User: How does this 82-residue minibinder sit on its target, a phosphoesterase from Ruminococcus (possibly just one domain of it)?

Target: MRIVVFSDTHGNYAAMHKIIKRNGDADLFVFLGDGLSEFRKLKAHYLDNTMICVKGNCDYDKELPESMVYVLPDGKRMFLAHGDKWGVNFSVENIYEKAKEEECQFALFGHTHKRFYEQRGTMMILNPGSAGQPRDGKPPCYAWLDITPMGVIYNYVDL

Starting design: GLRLYRVRYRPIDEDGREILEDDPDYKEKAEGVNVVMVGPAVDADEARRIAEENIPRVNRILMEALGLAEPLRFRPDPELLQ

Folding the sequences together gives this model.
């Protein structure tokens, strides 16, 4: 199962289009926030692709969640959050603890505009970086995950 | 028993040498390629073998996403994850 994860596009609709076009065979697209109005246009344009999102700190919507647990077809669970209300600028501990409580194998977050990866036991904690405004001295990017019976493959892709 | 391994897919040239930042081919064949597998294995040799078996799948994804004309070459490099 292939999952494309992107975040913090901050109005860069061209980057969003590029991500979808380059990954047309992905099973799921996950947007971790801070670009909601552009994401809505994207989702309306690409009706045949499965896309989910959480709300970021720059997004204004009363009905969208700030976090969620998404259950994959194989029963694996993903904790999704933008991260601004979880203190991710200081550490991943609060996201990790919530994801562990929810029995998740993945904790995906954004907000920092920095790529991040850490493995804690069987849990993968990952930030795809910023597709619009990176703050880690690297190009704008997104990530993909490929969940296989033998393991999880991941990669950061420069835009 | 099974242990958790992290296997980095290191880009290599036709001679099997790792393509590092000072290589003239770095920008074409290695820059921005940071592919990693995490999974269970009984030892590092098994982890490497599983990662090797996935190279065609990794290339299929990368060739589409990056517009590559030819597959990249990799040396899987396992590390026991603590």
């Amino acid at each position: 199962m292939r999952i494309v994860v992107f975040s913090d596009t901050h109005g860069n609709y061209a980057a969003m289009h590029k991500i979808i076009k380059r990954n047309g065979d992905a099973d799921l697209f996950v947007f971790l926030g801070d670009g909601l109005s552009e994401f809505r246009k994207l989702k309306a344009h690409y009706l045949d692709n499965t896309m989910i999102c959480v709300k970021g700190n720059c997004d204004y919507d009363k009905e969208l969640p700030e976090s969620m647990v998404y259950v994959l077809p194989d029963g694996k669970r993903m904790f999704l959050a933008h991260g601004d209300k979880w203190g991710v600028n200081f550490s991943v501990e609060n996201i990790y603890e919530k994801a562990k409580e929810e029995e998740c194998q993945f904790a995906l977050f954004g907000h920092t505009h920095k790529r991040f990866y850490e493995q804690r036991g069987t849990m993968m904690i990952l930030n795809p970086g910023s597709a619009g405004q990176p703050r880690d001295g690297k190009p704008p990017c997104y990530a993909w995950l490929d969940i296989t019976p033998m393991g999880v493959i991941y990669n950061y892709v420069d835009l | 028993g099974l242990r958790l391994y992290r296997v980095r897919y290191r880009p290599i040239d036709e001679d099997g040498r790792e393509i590092l930042e000072d290589d003239p081919d770095y920008k074409e064949k290695a820059e921005g390629v940071n592919v990693v597998m995490v999974g269970p294995a009984v030892d590092a040799d098994e982890a490497r073998r599983i990662a090797e078996e996935n190279i065609p799948r990794v290339n299929r994804i990368l060739m589409e996403a990056l517009g590559l004309a030819e597959p990249l070459r990799f040396r899987p490099d396992p590390e026991l994850l603590q």

Reply: All structures and outcomes here reflect a model's prediction of the interface, and none is an experimental measurement. The binder's second strand pairs with a target strand, its Val36 and Val38 making backbone hydrogen bonds to target Tyr154 and Val152. Its second helix lies alongside, running from target Met150 and Ile153 past Asp146 and Trp144 to Arg22.

User: What does V38F do to the binder?

Reply: Besides pairing with the target strand, Val38 rests against target Gln119. With phenylalanine, predicted binding is far weaker. The model cannot place the binder confidently, perhaps because the ring is too bulky for the strands to pair.

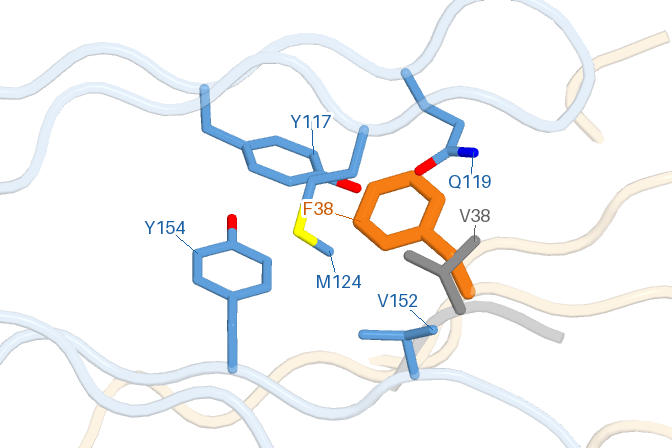
V38F near target Tyr117, Gln119 and Tyr154, with the old side chain gray, the new one orange and target residues blue. These views use one predicted model apiece and draw its polar contacts as dashes; the text follows the consensus of the predictions, so the two can differ.

User: What about R57E, on the helix?

Reply: Arg57 forms a salt bridge with target Asp146. Reversing its charge weakens predicted binding. Glu57 finds no lasting partner and the binder shifts, probably because the two acids repel.

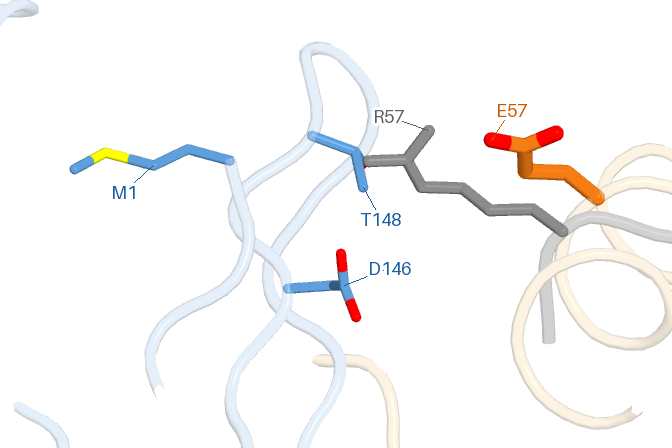
R57E beside target Asp146 and Thr148.

User: And M37K/P40L?

Reply: On the binder's second strand, Met37 lies against target Ile153, while Pro40 grazes target Met150. The pair is predicted to bind more weakly. No reliable placement emerges, and this trial alone cannot say which mutation is responsible.

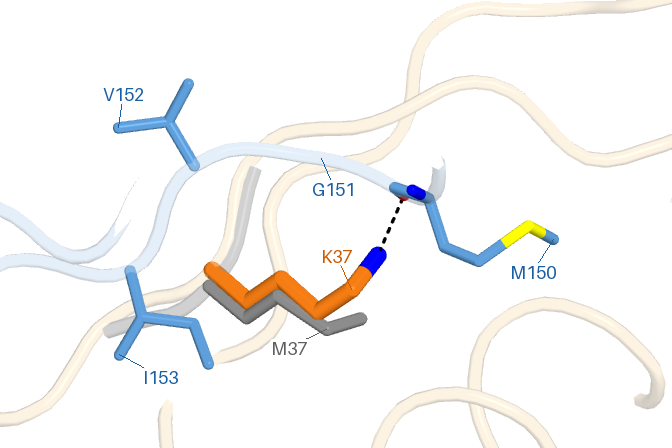
M37K near target Met150, Gly151 and Ile153.

User: What happens with P40L alone?

Reply: Pro40 has only that glancing contact, and replacing it leaves predicted binding about the same. Leucine also just brushes target Met150. This points to Lys37 as the earlier problem, plausibly because it puts a charge against a nonpolar surface. The starting sequence remains the working design.

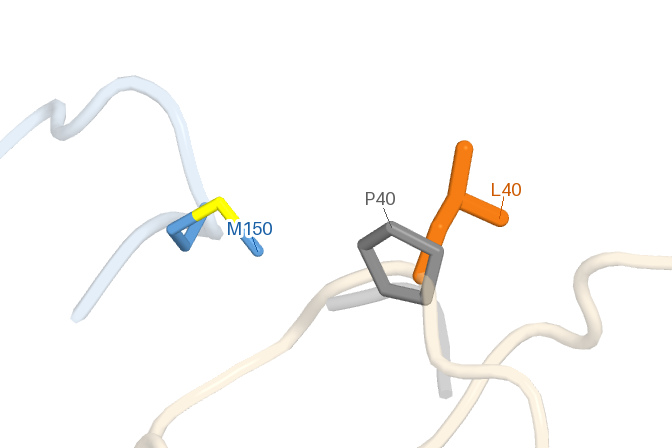
P40L beside target Met150.

User: How does E64Q fare?

Reply: Glu64, on the helix, sits near another negative charge, target Asp25. Predicted binding is stronger with glutamine, so E64Q enters the working design. Gln64 leans on target Arg22 and binder Val35 meets target Trp144, though binder Ala65 loses its backbone hydrogen bond to Arg22. The likely benefit is removing repulsion while keeping a similar shape.

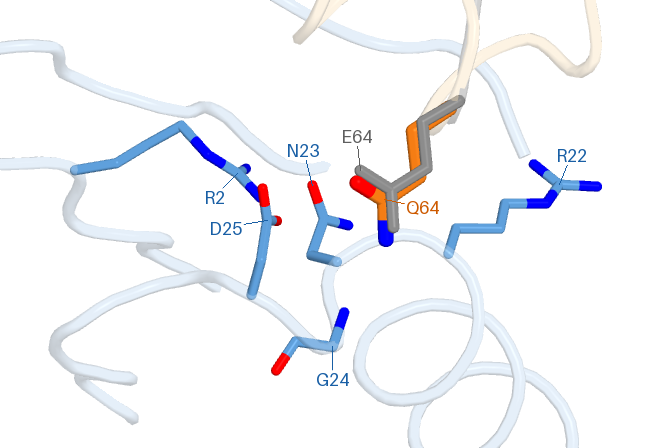
E64Q near target Arg22 and Asp25.

User: What about R57K?

Reply: Arg57 now touches target Thr148 as well as bridging to Asp146. Predicted binding hardly changes, and arginine stays. Lysine preserves the salt bridge, which seems sufficient even though binder Ile61 loses touch with Asp146.

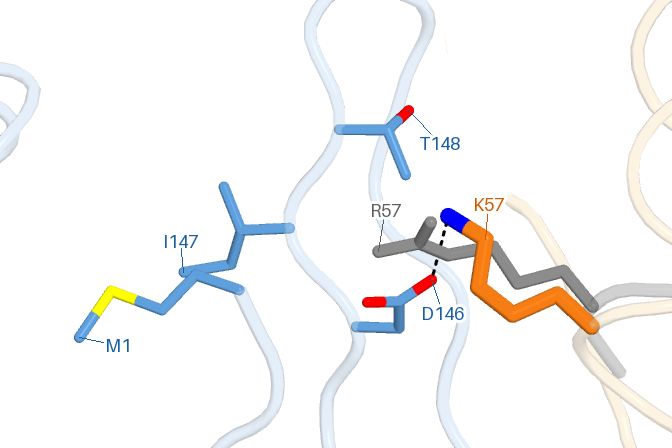
R57K beside target Asp146 and Thr148.

User: And A65T?

Reply: Ala65, further along the helix, lightly touches target Arg22, Asn23 and Tyr142. Threonine strengthens predicted binding and is carried forward. Its own contacts remain faint, now including target Arg2 and Trp144, but binder Gln64 settles against target Asp25 and hydrogen-bonds to it. The gain may therefore come through positioning a neighbor.

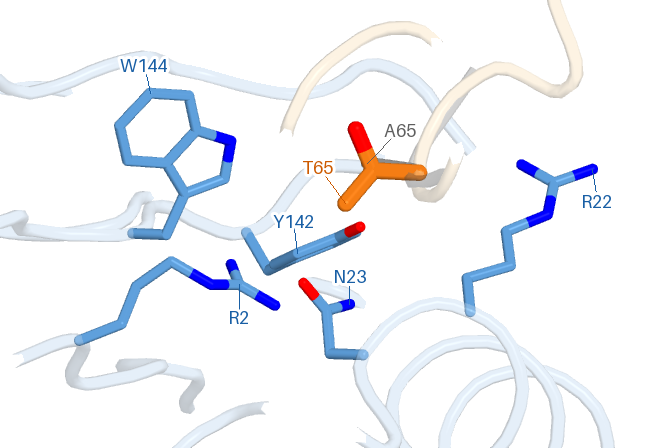
A65T among target Arg2, Arg22, Asn23, Tyr142 and Trp144.

User: What does G39L/N54Y do?

Reply: Gly39 on the strand skims target Met150 and Gly151, and Asn54 on the helix contacts target Ile153. Together the mutations give stronger predicted binding, and both join the working design. Leu39 still makes little contact, whereas Tyr54 lies across target Thr148, Met150 and Ile153 and hydrogen-bonds to Thr148. Binder Met37 gains target Met150 and Gly151, binder Val38 trades target Gln119 for Tyr154, and binder Arg57 keeps only its salt bridge. Fuller coverage of a largely nonpolar patch may explain the gain, but neither mutation can be credited alone.

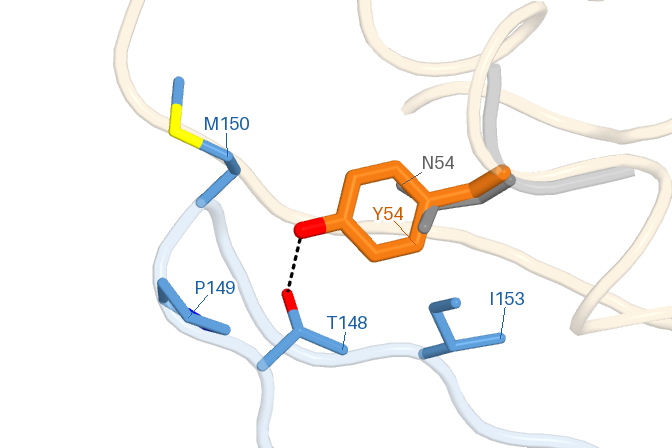
N54Y near target Thr148, Met150 and Ile153.

User: How about R57H?

Reply: Arg57 still holds its salt bridge to target Asp146. With histidine, predicted binding is about level, so the mutation is not kept. His57 touches Asp146 and hydrogen-bonds to it, apparently an adequate substitute.

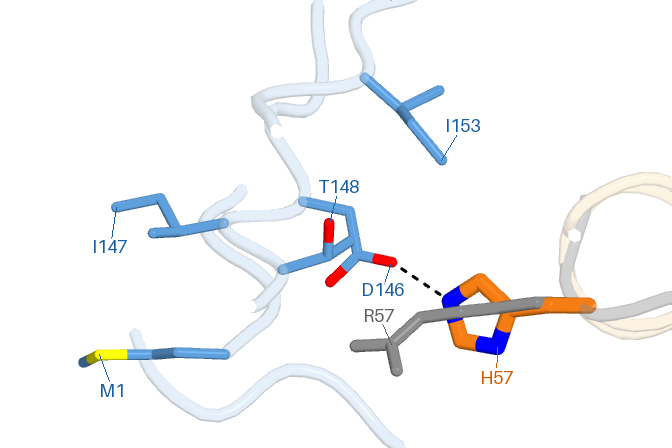
R57H beside target Asp146 and Thr148.

User: And M37F?

Reply: Met37 covers target Met150, Gly151 and Ile153. The swap makes no real difference to predicted binding, and methionine stays. Phe37 adds target Val152, but binder Tyr54 loses its hydrogen bond to target Thr148, so gains and losses may cancel.

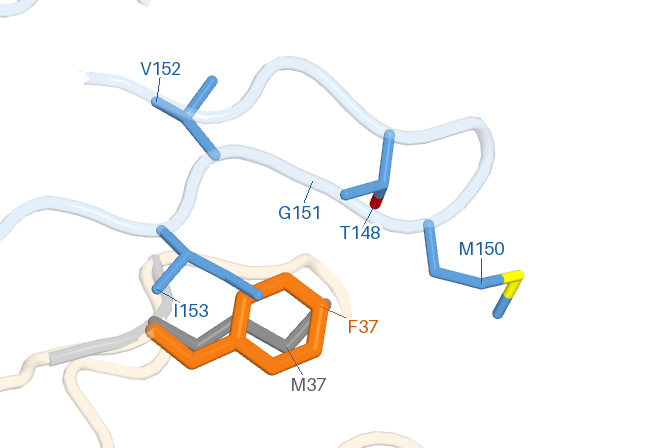
M37F along target Met150, Gly151, Val152 and Ile153.

User: What comes of V35N/V38Y?

Reply: Val35, in a binder loop, contacts target Asn155 and makes a backbone hydrogen bond to it. Val38 nestles among target Tyr117, Met124 and Tyr154. Predicted binding becomes far weaker, and both valines stay. Asn35 touches target Trp144 and Asn155 but lacks the hydrogen bond. Tyr38 keeps the strand pairing while exchanging target Met124 for Gln119, and binder Arg6 loses a hydrogen bond to target Tyr154. An oversized ring would fit with the V38F result, although Asn35 may share the blame.

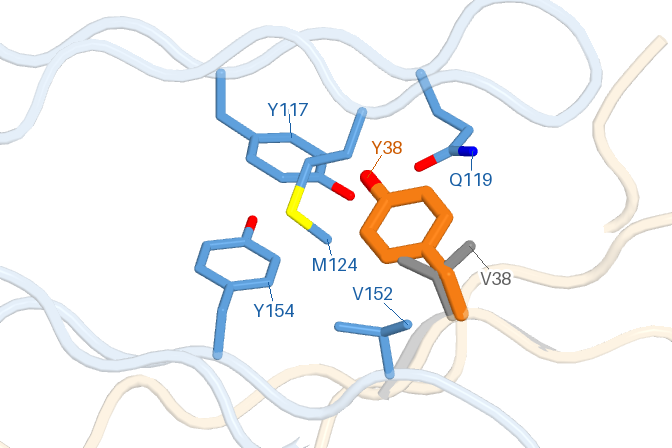
V38Y among target Tyr117, Gln119, Met124 and Tyr154.

User: And V38I/L62Q?

Reply: Val38 occupies that same niche, while binder Leu62 only brushes target Trp144 and Asn155. This trial leaves predicted binding roughly unchanged, and neither mutation is adopted. Ile38 retains the strand pairing and both target tyrosines but loses Met124. Gln62 hydrogen-bonds to Asn155, while binder Gln64 sits less snugly on target Asp25. A modestly larger aliphatic residue seems tolerable at 38, unless Gln62 masks a cost.

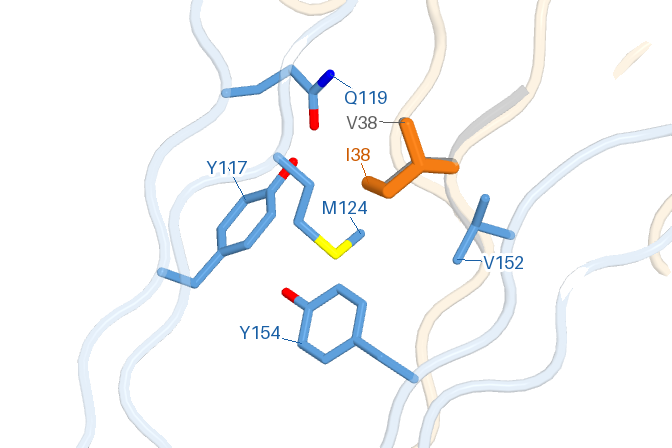
V38I among target Tyr117, Met124 and Tyr154.

User: What about R57N/I61E?

Reply: Arg57 pairs with target Asp146, and Ile61, a helical turn away, rests on target Arg2, Trp144 and Asp146. Weaker predicted binding follows, so the pair is dropped. Asn57 scarcely reaches Asp146, while Glu61 gains a salt bridge to Arg2 but brings its charge close to Asp146. Binder Val38 also loses its side-chain contacts. Trading attraction for repulsion at Asp146 probably outweighs the new bridge.

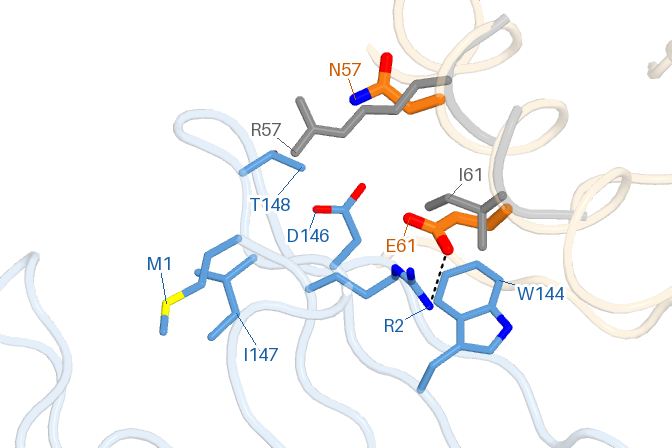
R57N/I61E near target Arg2, Trp144 and Asp146.

User: How does P40L/Q64I fare?

Reply: Pro40 grazes target Met150, and Gln64 hydrogen-bonds to target Asp25. Predicted binding is much the same, and the working design stands. Leu40 remains peripheral, and Ile64 touches Asp25 without a hydrogen bond. This suggests that avoiding negative charge at 64 matters more than that bond.

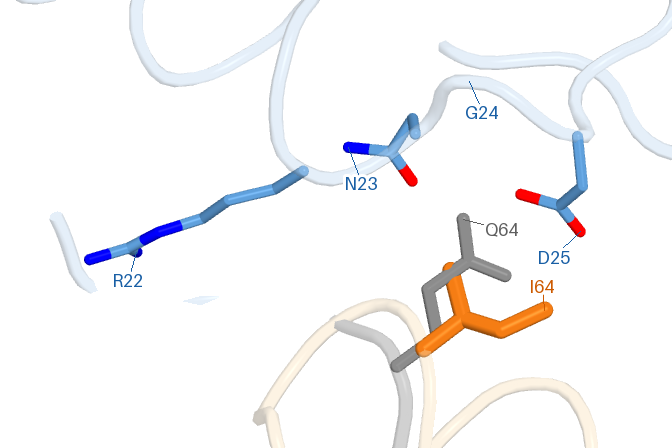
Q64I near target Arg22 and Asp25.

User: What does R57K do in this working design?

Reply: Arg57 enters with just its bridge to target Asp146. Again predicted binding holds steady, and arginine is retained. Lys57 lies against Asp146 and forms the same bridge, so either positive side chain appears to serve.

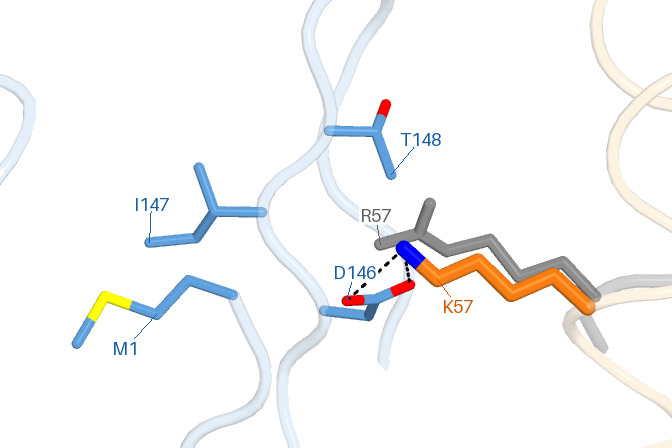
R57K beside target Asp146 and Thr148.

User: And L39F/Y54Q?

Reply: Leu39 skims target Met150 and Gly151, while Tyr54 spans target Thr148, Met150 and Ile153. Predicted binding is weaker, and the pair is set aside. Phe39 adds no firm contact, Gln54 merely brushes Met150, and binder Val38 loses its packing against target Tyr117, Met124 and Tyr154. Looser contact along both helix and strand is a plausible cause.

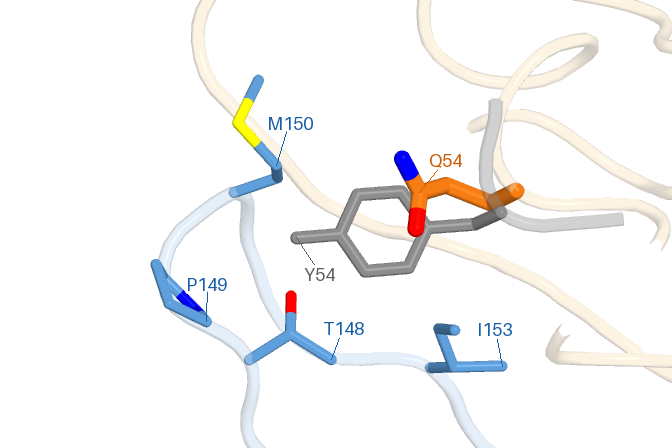
Y54Q near target Thr148, Met150 and Ile153.

User: What about L39M/Y54Q?

Reply: Leu39 again starts with faint contacts, and Tyr54 with its broad coverage and hydrogen bond to target Thr148. Here predicted binding roughly matches that of the working design, which stays as it is. Met39 makes little contact, but Gln54 reaches target Ile153, and binder Arg57 settles onto target Asp146 and Thr148. Binder Val38 loses target Tyr117 and Met124 yet keeps Tyr154. Tyrosine at 54 thus seems dispensable in some settings. Only residue 39 separates this variant from the previous one, and its own light contacts do not explain the difference.

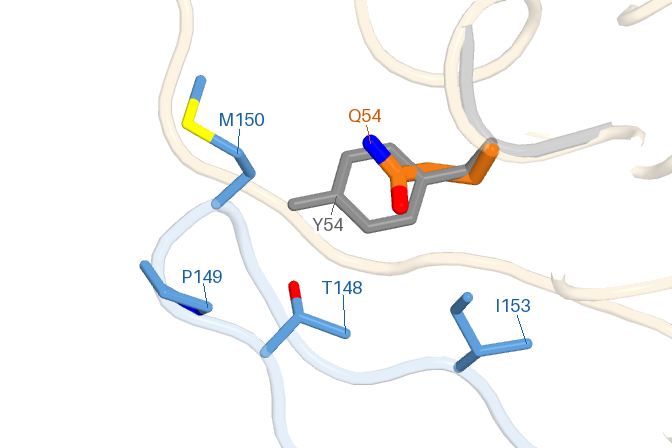
Y54Q beside target Thr148, Met150 and Ile153.

User: Which design comes out best overall?

Reply: The one carrying G39L/N54Y/E64Q/A65T, with a confidently modelled interface and far stronger predicted binding than the start.

Final design: GLRLYRVRYRPIDEDGREILEDDPDYKEKAEGVNVVMVLPAVDADEARRIAEEYIPRVNRILMQTLGLAEPLRFRPDPELLQ

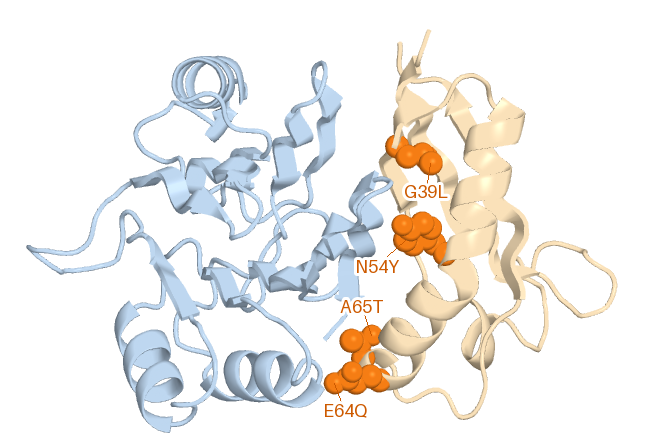
The final complex, with the target pale blue, the binder pale orange and side chains that differ from the start as orange spheres.

User: What does this target want from a binder?

Reply: The predictions favor a strand that pairs with target Val152 and Tyr154 through binder positions 38 and 36. Position 38 suits a compact branched side chain, valine or perhaps isoleucine, and 37 a nonpolar one such as methionine or phenylalanine.

On the binder's helix, they favor arginine, lysine or histidine at 57 to engage target Asp146, isoleucine retained at 61 against target Trp144, a neutral residue at 64 and threonine at 65. Tyr54 together with Leu39 does well around target Thr148, Met150 and Ile153, though Gln54 with Met39 is comparable.

They disfavor acids at binder positions 57 and 64, and possibly 61, all near target aspartates. Aromatic rings at 38, lysine at 37 and the combination of Phe39 with Gln54 also look best avoided.